# Reading a Predicted Interface: A Three-Helix Minibinder on a DUF952 Domain

## The starting design and how it sits

The target is a DUF952 domain-containing protein from Chloroflexota, and the binder is a minibinder of three helices. No experiment stands behind what follows: the structures are computed, and so is every effect on binding.

Target sequence: MIYHITTRAEWEGQAGAAEYAPSAYETEGFIHCCDRHQLETVGNRYFPGRKDLVALAILPTKLESETRYERSGDERFPHIYGPINKGAISTATGVQCNADGLFDGAFAEL

Starting design: RSLENLSPAERRRERERRRRRRRRRRRRRFKARLREFKERARAVPDPAKRRRILRLLKAQEGEDDHVPMHQFFESILQLIAQ

Co-folded model of the target and the binder:
Amino acid sequence: MIYHITTRAEWEGQAGAAEYAPSAYETEGFIHCCDRHQLETVGNRYFPGRKDLVALAILPTKLESETRYERSGDERFPHIYGPINKGAISTATGVQCNADGLFDGAFAEL
Amino acid sequence: RSLENLSPAERRRERERRRRRRRRRRRRRFKARLREFKERARAVPDPAKRRRILRLLKAQEGEDDHVPMHQFFESILQLIAQ
């Protein structure tokens, strides 16, 4: 299971499509994902203060697009090189920061 | 741009070179946006909020291809606006 964090607006705006890709995919060339244990760090580092997030749980064995684990610092992160077919998305869970703008415990049910 | 005239091994190598070039261009764009946002953050009146935002921006100064550039800067804009 790998995870992609997006916004409610972007996720719901593509509800009728067979595939999902964040708008930034067009300029970045891949979709940013992480492993389960990386979620709080990603949330705190890149999404501080956000209350409008959706965590997509993705089954890599069902993806039609290529996944590569690529290094950033001392960690490796899964990147998806193409849109995500919705059949590979297991769940879409609303997520928000706490009162301090942090995501400690925000992904406990995942 | 076309890979059709290359062997399979050459195609793999050319795809890897293209990926590296895209990553370098992405890092340059990110660093430029980071400088722009540091200037915006310095204008934040509240000292505690200003320091928090500058620390978040400074933490991204390493070469980090994992940063979701658009979402990160949208998050910073929302913090500035609060």

In the starting model, the binder's long, arginine-rich helix 1 lies near the target's charged residues. Arg26 forms a salt bridge with the target's Glu28, while Arg19 sits close to the target's Arg68, a pairing of like charges. On helix 2, the Arg52 side chain hydrogen-bonds to the backbone of Asp100, Leu56 packs on Pro48, and Gln60 reaches the backbone of Arg45 and packs on Tyr46.

The loop between helices 2 and 3 follows the target's surface closely. Asp64 hydrogen-bonds to Ser72, the backbone of His66 bonds to His32, and Val67 and Pro68 pack around Tyr46. On helix 3, Phe72 also packs on Tyr46. Ser75 hydrogen-bonds to Arg50 and the backbone of Tyr46, and Leu79 rests on Pro48. This design is the first baseline.

## Helix 3 against the target's 46–50 loop, and the helix 2 edge

**Trial 1** combines three replacements: arginine 23 to lysine, valine 67 to isoleucine, and serine 75 to valine. Together they are expected to hurt badly, and the baseline stays. In the baseline, Arg23 only grazes the target's Glu70, Val67 packs on Tyr46, and Ser75 bonds to Tyr46 and Arg50 while packing on Phe47. With the replacements, the model settles on no reliable placement, so there are no new contacts to compare. Valine is larger than serine and nonpolar, which may suit this snug, polar spot poorly, but the trial cannot separate the three changes.

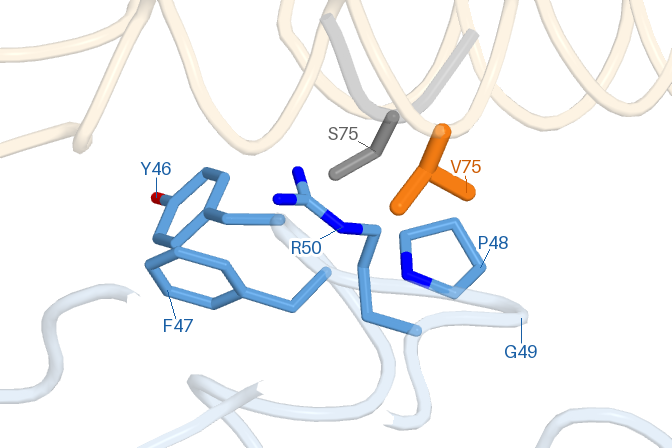
Serine 75 to valine, with the old side chain in gray, the new one in orange and the target's Tyr46, Phe47, Pro48, Gly49 and Arg50 in blue. Each close-up shows one of several predicted models, with close polar atoms joined by dashes; a bond that most other predictions lack is treated as absent in the text.

**Trial 2** makes a single replacement, arginine 52 to phenylalanine. It is expected to hurt, so the baseline is unchanged. The Arg52 side chain gives up its hydrogen bond to the backbone of the target's Asp100, and Phe52 packs on Leu102 instead. The backbone bond from the binder's Met69 to Glu28 also disappears. A likely reason is that phenylalanine's nonpolar ring cannot replace arginine's hydrogen bond.

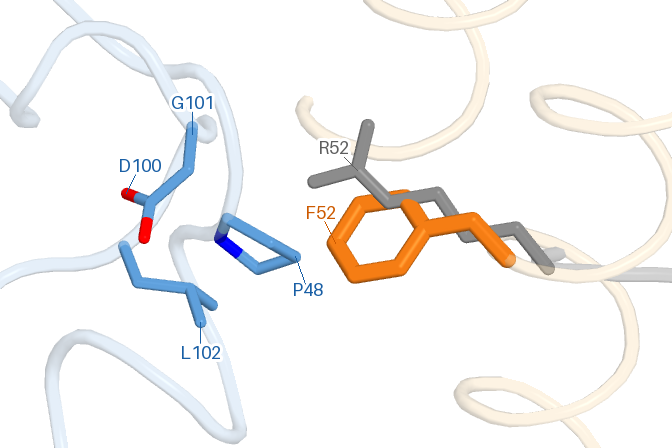
Arginine 52 to phenylalanine, near the target's Pro48, Asp100, Gly101 and Leu102.

**Trial 3** shortens a helix 2 side chain: leucine 56 to valine. This too is expected to hurt, and the baseline is kept. Both residues pack on the target's Pro48, so the kind of contact does not change. Valine is smaller, however, and probably covers the proline less fully.

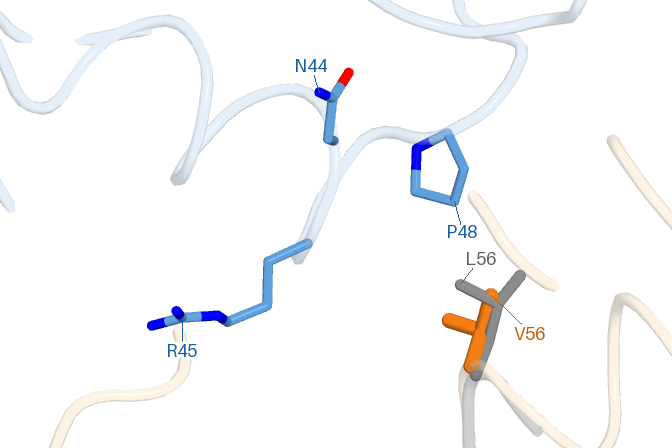
Leucine 56 to valine, near the target's Asn44, Arg45 and Pro48.

**Trial 4** brings together arginine 26 to asparagine, arginine 29 to serine, and serine 75 to histidine. The prediction is a large loss, and the baseline remains in place. It has Arg26 in a salt bridge with Glu28, Arg29 lightly touching Thr27, and Ser75 in its bonds to Tyr46 and Arg50. The new model again gives no dependable pose. Asparagine carries no charge to pair with Glu28, which may contribute, though histidine's extra bulk at position 75 could matter as well.

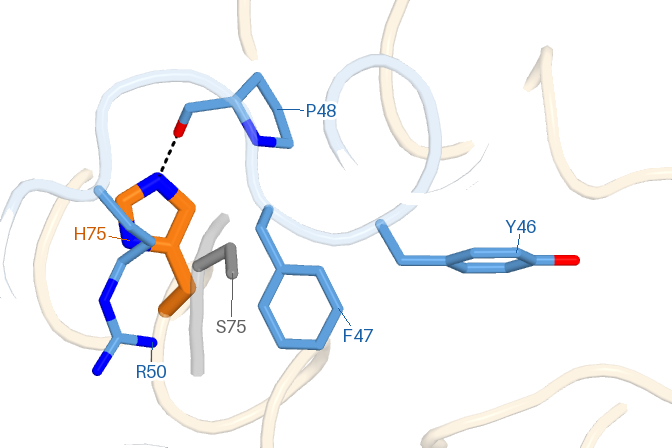
Serine 75 to histidine, near the target's Tyr46, Phe47, Pro48 and Arg50.

## The loop between helices 2 and 3

**Trial 5** changes glutamate 63 to histidine, aspartate 64 to glutamate, and methionine 69 to isoleucine. The set is expected to help, and it becomes the new baseline. Glu63 has no steady contact with the target, whereas His63 packs on Arg45. At position 64 the change looks like a cost, since Asp64's hydrogen bond to Ser72 gives way to a light touch from Glu64. Ile69 keeps the bond to Glu28, which comes from the backbone.

Elsewhere, Arg26 now also packs on Phe30, the backbone of Val67 bonds to His32, and Gln71 bonds to Arg50. Replacing an acidic side chain with an aromatic one that can rest on Arg45 is a plausible source of the gain, but the three changes arrive together and none can claim it alone.

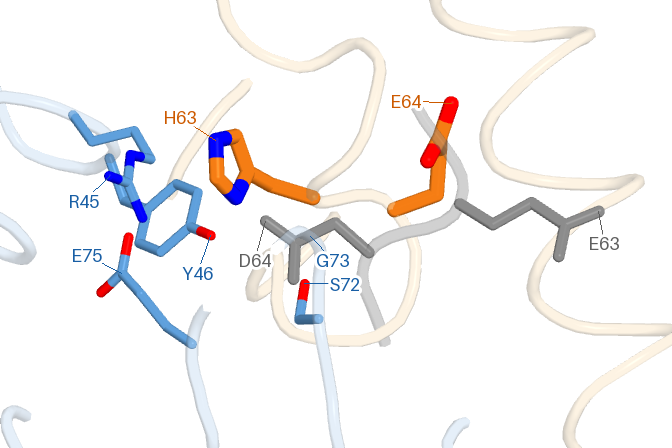
Glutamate 63 to histidine and aspartate 64 to glutamate, near the target's Arg45, Tyr46, Ser72, Gly73 and Glu75.

**Trial 6** returns to helix 2 and tests arginine 52 to phenylalanine in the new baseline. It is expected to hurt here as well, and is not carried forward. Arg52 now makes only marginal contact with the target's Pro48, Asp100 and Gly101, and Phe52 keeps only a slight touch on Pro48. The bond between Gln71 and Arg50 is lost too. Giving up a positive charge near the acidic Asp100 may be part of the reason.

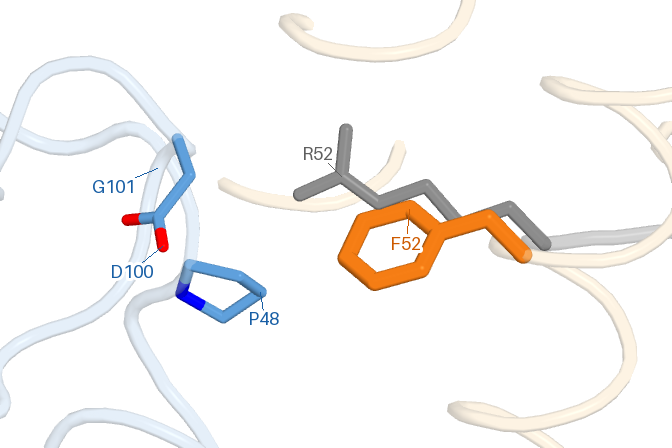
Arginine 52 to phenylalanine in the updated design, near the target's Pro48, Asp100 and Gly101.

**Trial 7** replaces histidine 63 with proline. The expected harm is large, and the baseline keeps its histidine. Pro63 has no steady contact with the target, so the packing on Arg45 is gone. His66 no longer packs on Tyr46, and Gln71 loses its bond to Arg50. The binder's His70 does gain packing on the target's Ala24. Proline lacks histidine's aromatic ring and stiffens the backbone, which could disturb the neighboring loop.

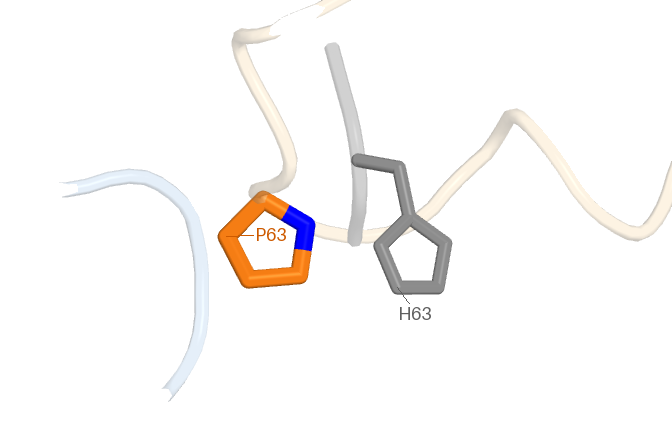
Histidine 63 to proline in the loop, with no target residue close enough to be drawn.

## Along the three helices

**Trial 8** joins arginine 29 to leucine, isoleucine 69 to leucine, and serine 75 to arginine. It is expected to hurt badly, leaving the baseline as it was. There, the Arg29 side chain bonds to the backbone of the target's Thr27, the backbone of Ile69 bonds to Glu28, and Ser75 holds Tyr46 and Arg50. The model offers no trustworthy pose for the combination. Arginine at 75 would be both bulky and close to the target's own Arg50, a plausible but unproven source of trouble.

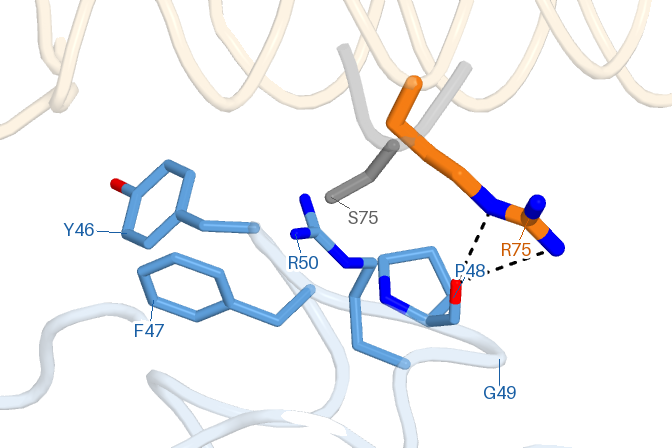
Serine 75 to arginine, near the target's Tyr46, Phe47, Pro48, Gly49 and Arg50.

**Trial 9** trims helix 2 with alanine 59 to glycine. It is expected to make almost no difference, and the baseline stands. Neither residue has steady contact with the target. Some contacts do appear nearby: the backbones of His63 and His66 bond to Tyr46 and Ser72, and Asp65 packs on Ser72. The contacts do not explain why these additions bring no predicted benefit.

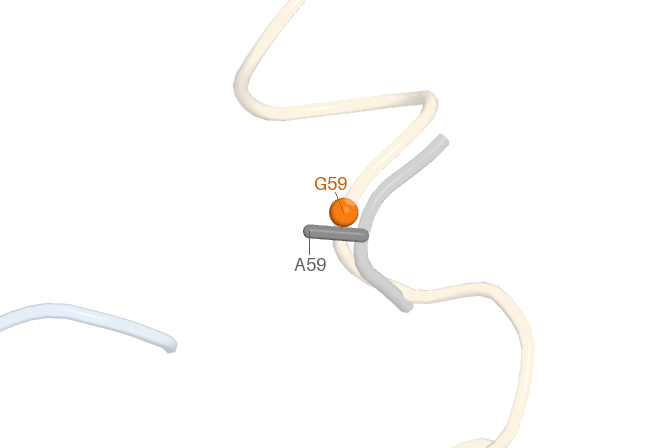
Alanine 59 to glycine on helix 2, with no target residue close enough to be drawn.

**Trial 10** pairs glutamate 16 to leucine and glutamate 64 to methionine with leucine 79 to tyrosine. Together they are expected to hurt, so none is kept. Position 16 has no steady target contact before or after. Glu64's light touch on Ser72 vanishes, and Tyr79 loses the packing that Leu79 has on Pro48. Bonds from Val67 to His32, Gln71 to Arg50 and Ser75 to the backbone of Tyr46 also go. Tyrosine's larger, partly polar side chain may fit poorly beside Pro48, but the trial does not isolate it.

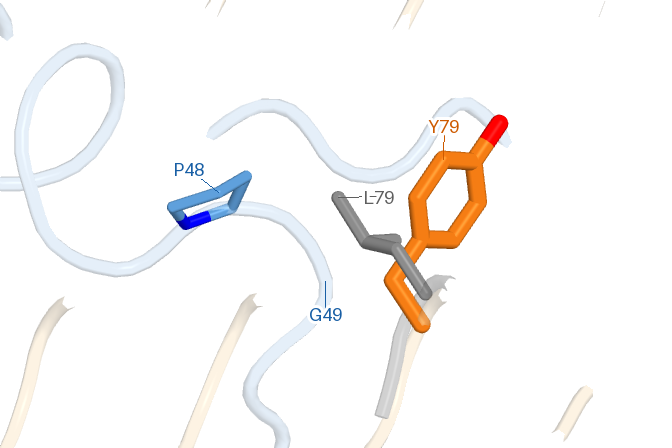
Leucine 79 to tyrosine, near the target's Pro48 and Gly49.

**Trial 11** contains arginine 26 to tyrosine, serine 75 to methionine, and leucine 79 to glutamate. A large loss is predicted, and the baseline is retained. In it, Arg26 pairs with Glu28 and packs on Phe30, Ser75 bonds to Tyr46 and Arg50, and Leu79 covers Pro48. No credible pose emerges with the replacements. Tyrosine cannot supply the positive charge that faces Glu28, one possible cause among the three changes.

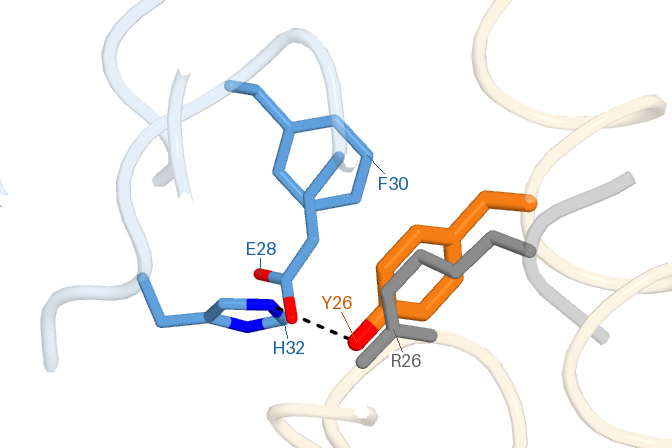
Arginine 26 to tyrosine, near the target's Glu28, Phe30 and His32.

**Trial 12** tests leucine 79 to methionine by itself. The expected effect is close to nil, and the baseline does not change. Methionine packs on the target's Pro48 just as leucine does. Both side chains are nonpolar and similar in size, which fits the even result.

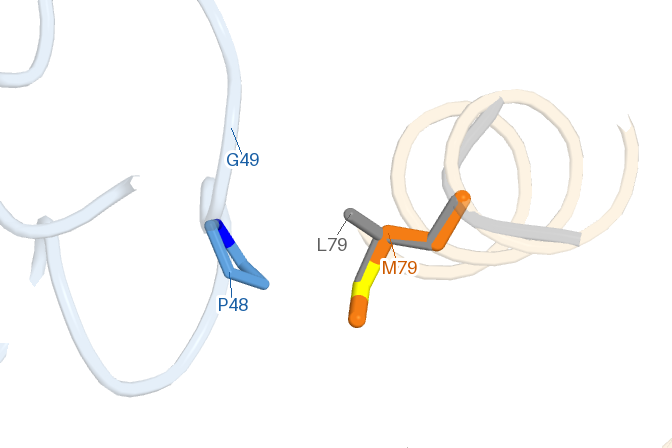
Leucine 79 to methionine, near the target's Pro48 and Gly49.

## The loop's contacts with His32, Tyr46 and Phe77

**Trial 13** replaces histidine 66 with valine. It is expected to hurt, and histidine stays in the baseline. The backbone bond to the target's His32 survives, as does packing on Phe77, and Val66 adds packing on Ser72. Lost are the hydrogen bond to His79 and the packing on His32 and Tyr46. Nearby, His63 trades its packing on Arg45 for a bond to Ser72, while Val67 and Gln71 lose their bonds to His32 and Arg50. Valine's side chain cannot form hydrogen bonds, which probably accounts for part of the cost.

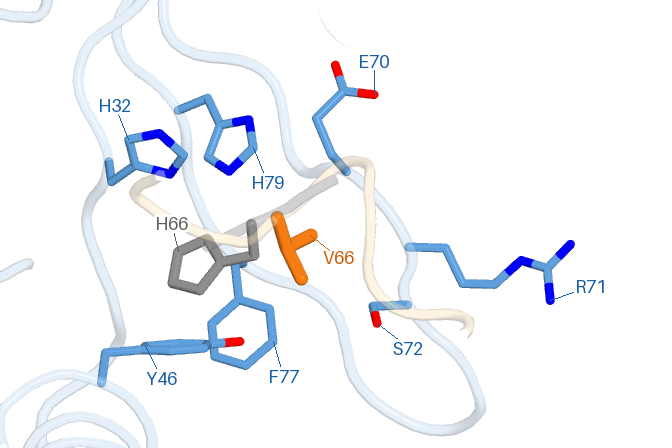
Histidine 66 to valine, near the target's His32, Tyr46, Glu70, Arg71, Ser72, Phe77 and His79.

**Trial 14** puts glutamine 60 to aspartate, histidine 63 to glutamate, and proline 68 to tyrosine into one design. It is expected to hurt badly, and the baseline carries on. There, Gln60 bonds to the backbone of Arg45, His63 packs on Arg45, and Pro68 packs among His32, Tyr46 and Phe47. The model finds no convincing pose for the variant. Tyrosine is much bulkier than proline and may crowd that spot, though the blame cannot be assigned.

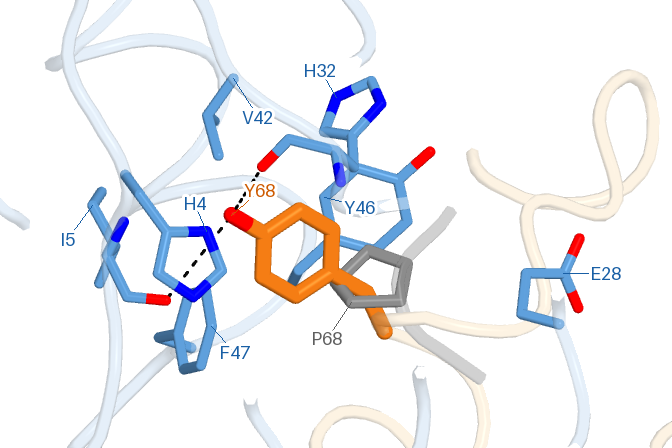
Proline 68 to tyrosine, near the target's His4, Ile5, Glu28, His32, Val42, Tyr46 and Phe47.

**Trial 15** combines arginine 26 to threonine, valine 67 to asparagine, and proline 68 to methionine. The predicted harm is again large, and the baseline holds. Thr26 has no steady contact, so the salt bridge with Glu28 is gone. Asn67 packs on His32 and Ser72 but gives up Val67's packing on Tyr46 and backbone bond to His32. Met68 keeps Pro68's neighbors.

The whole pose shifts, costing Arg19 its packing on Tyr81 and Arg23 its salt bridge with Glu70; Leu79 gains packing on Gly49. Losing the charge at position 26 is a reasonable suspect, but not an isolated one.

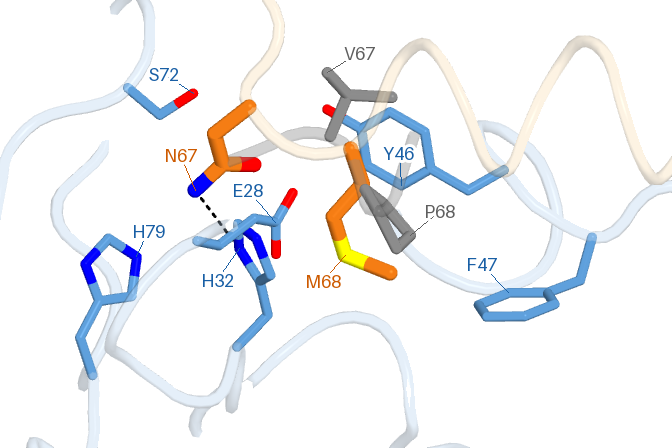
Proline 68 to methionine and valine 67 to asparagine, near the target's Glu28, His32, Tyr46, Phe47, Ser72 and His79.

## The outer ends of helices 1 and 3

**Trial 16** examines arginine 29 to leucine alone. It is expected to change little, and the baseline keeps arginine. Leu29 lacks the side-chain bond to the backbone of the target's Thr27, and Gln71 loses its bond to Arg50. In return, the backbone of His70 bonds to Glu28, which may offset some of the loss. Leucine at 29 alone therefore seems unlikely to explain the large harm in trial 8.

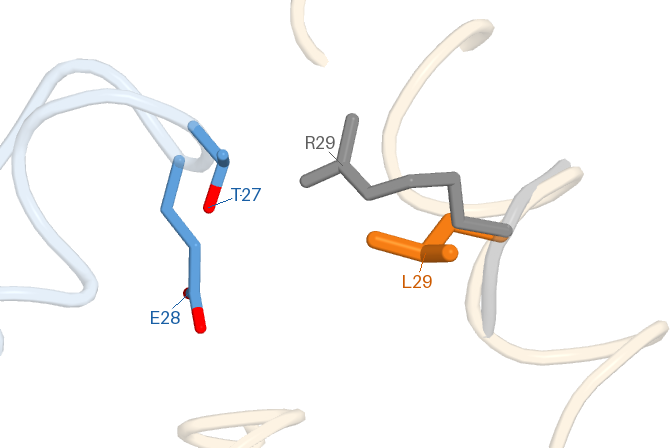
Arginine 29 to leucine, near the target's Thr27 and Glu28.

**Trial 17** replaces leucine 79 with isoleucine. It is expected to help, and isoleucine enters the baseline. Position 79 still packs on the target's Pro48, and Ser75 now packs there too. Leucine and isoleucine are equally nonpolar and the same size, so the difference may lie in how their shapes meet the proline; the contacts alone do not settle it.

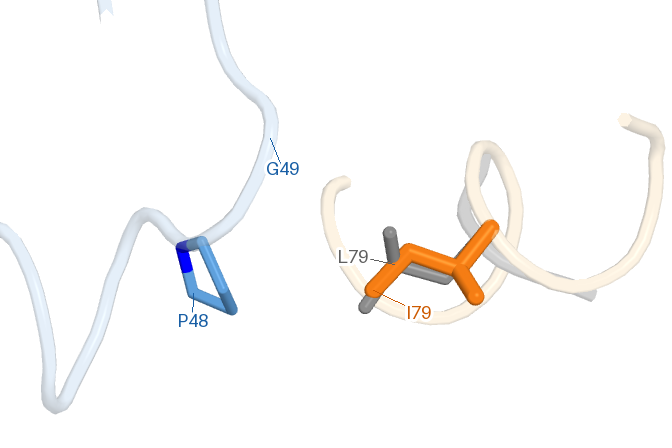
Leucine 79 to isoleucine, near the target's Pro48 and Gly49.

## The final design

The baseline after trial 17 is the overall best, and it is expected to bind far better than the starting design. It differs by His63, Glu64, Ile69 and Ile79.

Final design: RSLENLSPAERRRERERRRRRRRRRRRRRFKARLREFKERARAVPDPAKRRRILRLLKAQEGHEDHVPIHQFFESILQIIAQ

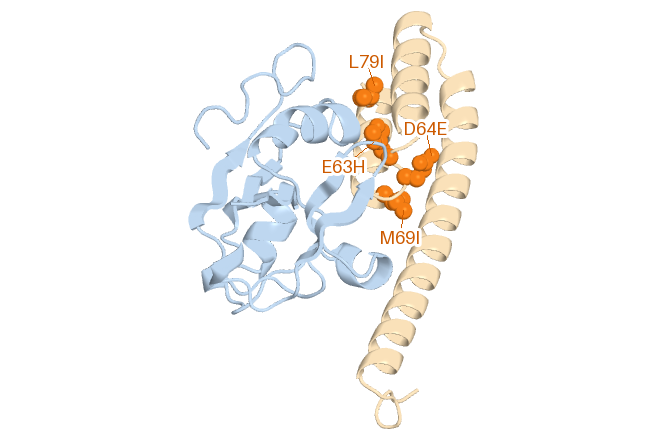
The whole final complex, with the target in pale blue, the binder in pale orange and the side chains that differ from the start shown as orange spheres.

## What this target wants from a binder

The predictions favor a positive charge at position 26, facing the target's Glu28 and Phe30. Every uncharged residue tried there comes with a large predicted loss, though always alongside other changes. Arginine 52 is also worth keeping, since phenylalanine is expected to hurt in both baselines. Arginine 29 looks more tolerant.

Around the target's Pro48, nonpolar side chains of the right size are favored: leucine rather than valine at 56, and isoleucine at 79, with leucine or methionine close behind. Tyrosine and glutamate at 79 appear only in losing combinations, so caution there is sensible but unproven.

In the loop, histidine is favored at 63, beside Arg45, and at 66, where it reaches His79. Proline at 63 and valine at 66 are each expected to hurt on their own. Val67 and Pro68 sit well against His32 and Tyr46, but their replacements are never tested alone.

Finally, small, polar Ser75 fits closely beside Tyr46, Phe47 and Arg50. Every larger residue tried there belongs to a combination with a large predicted loss, so the safer choice is to leave it alone.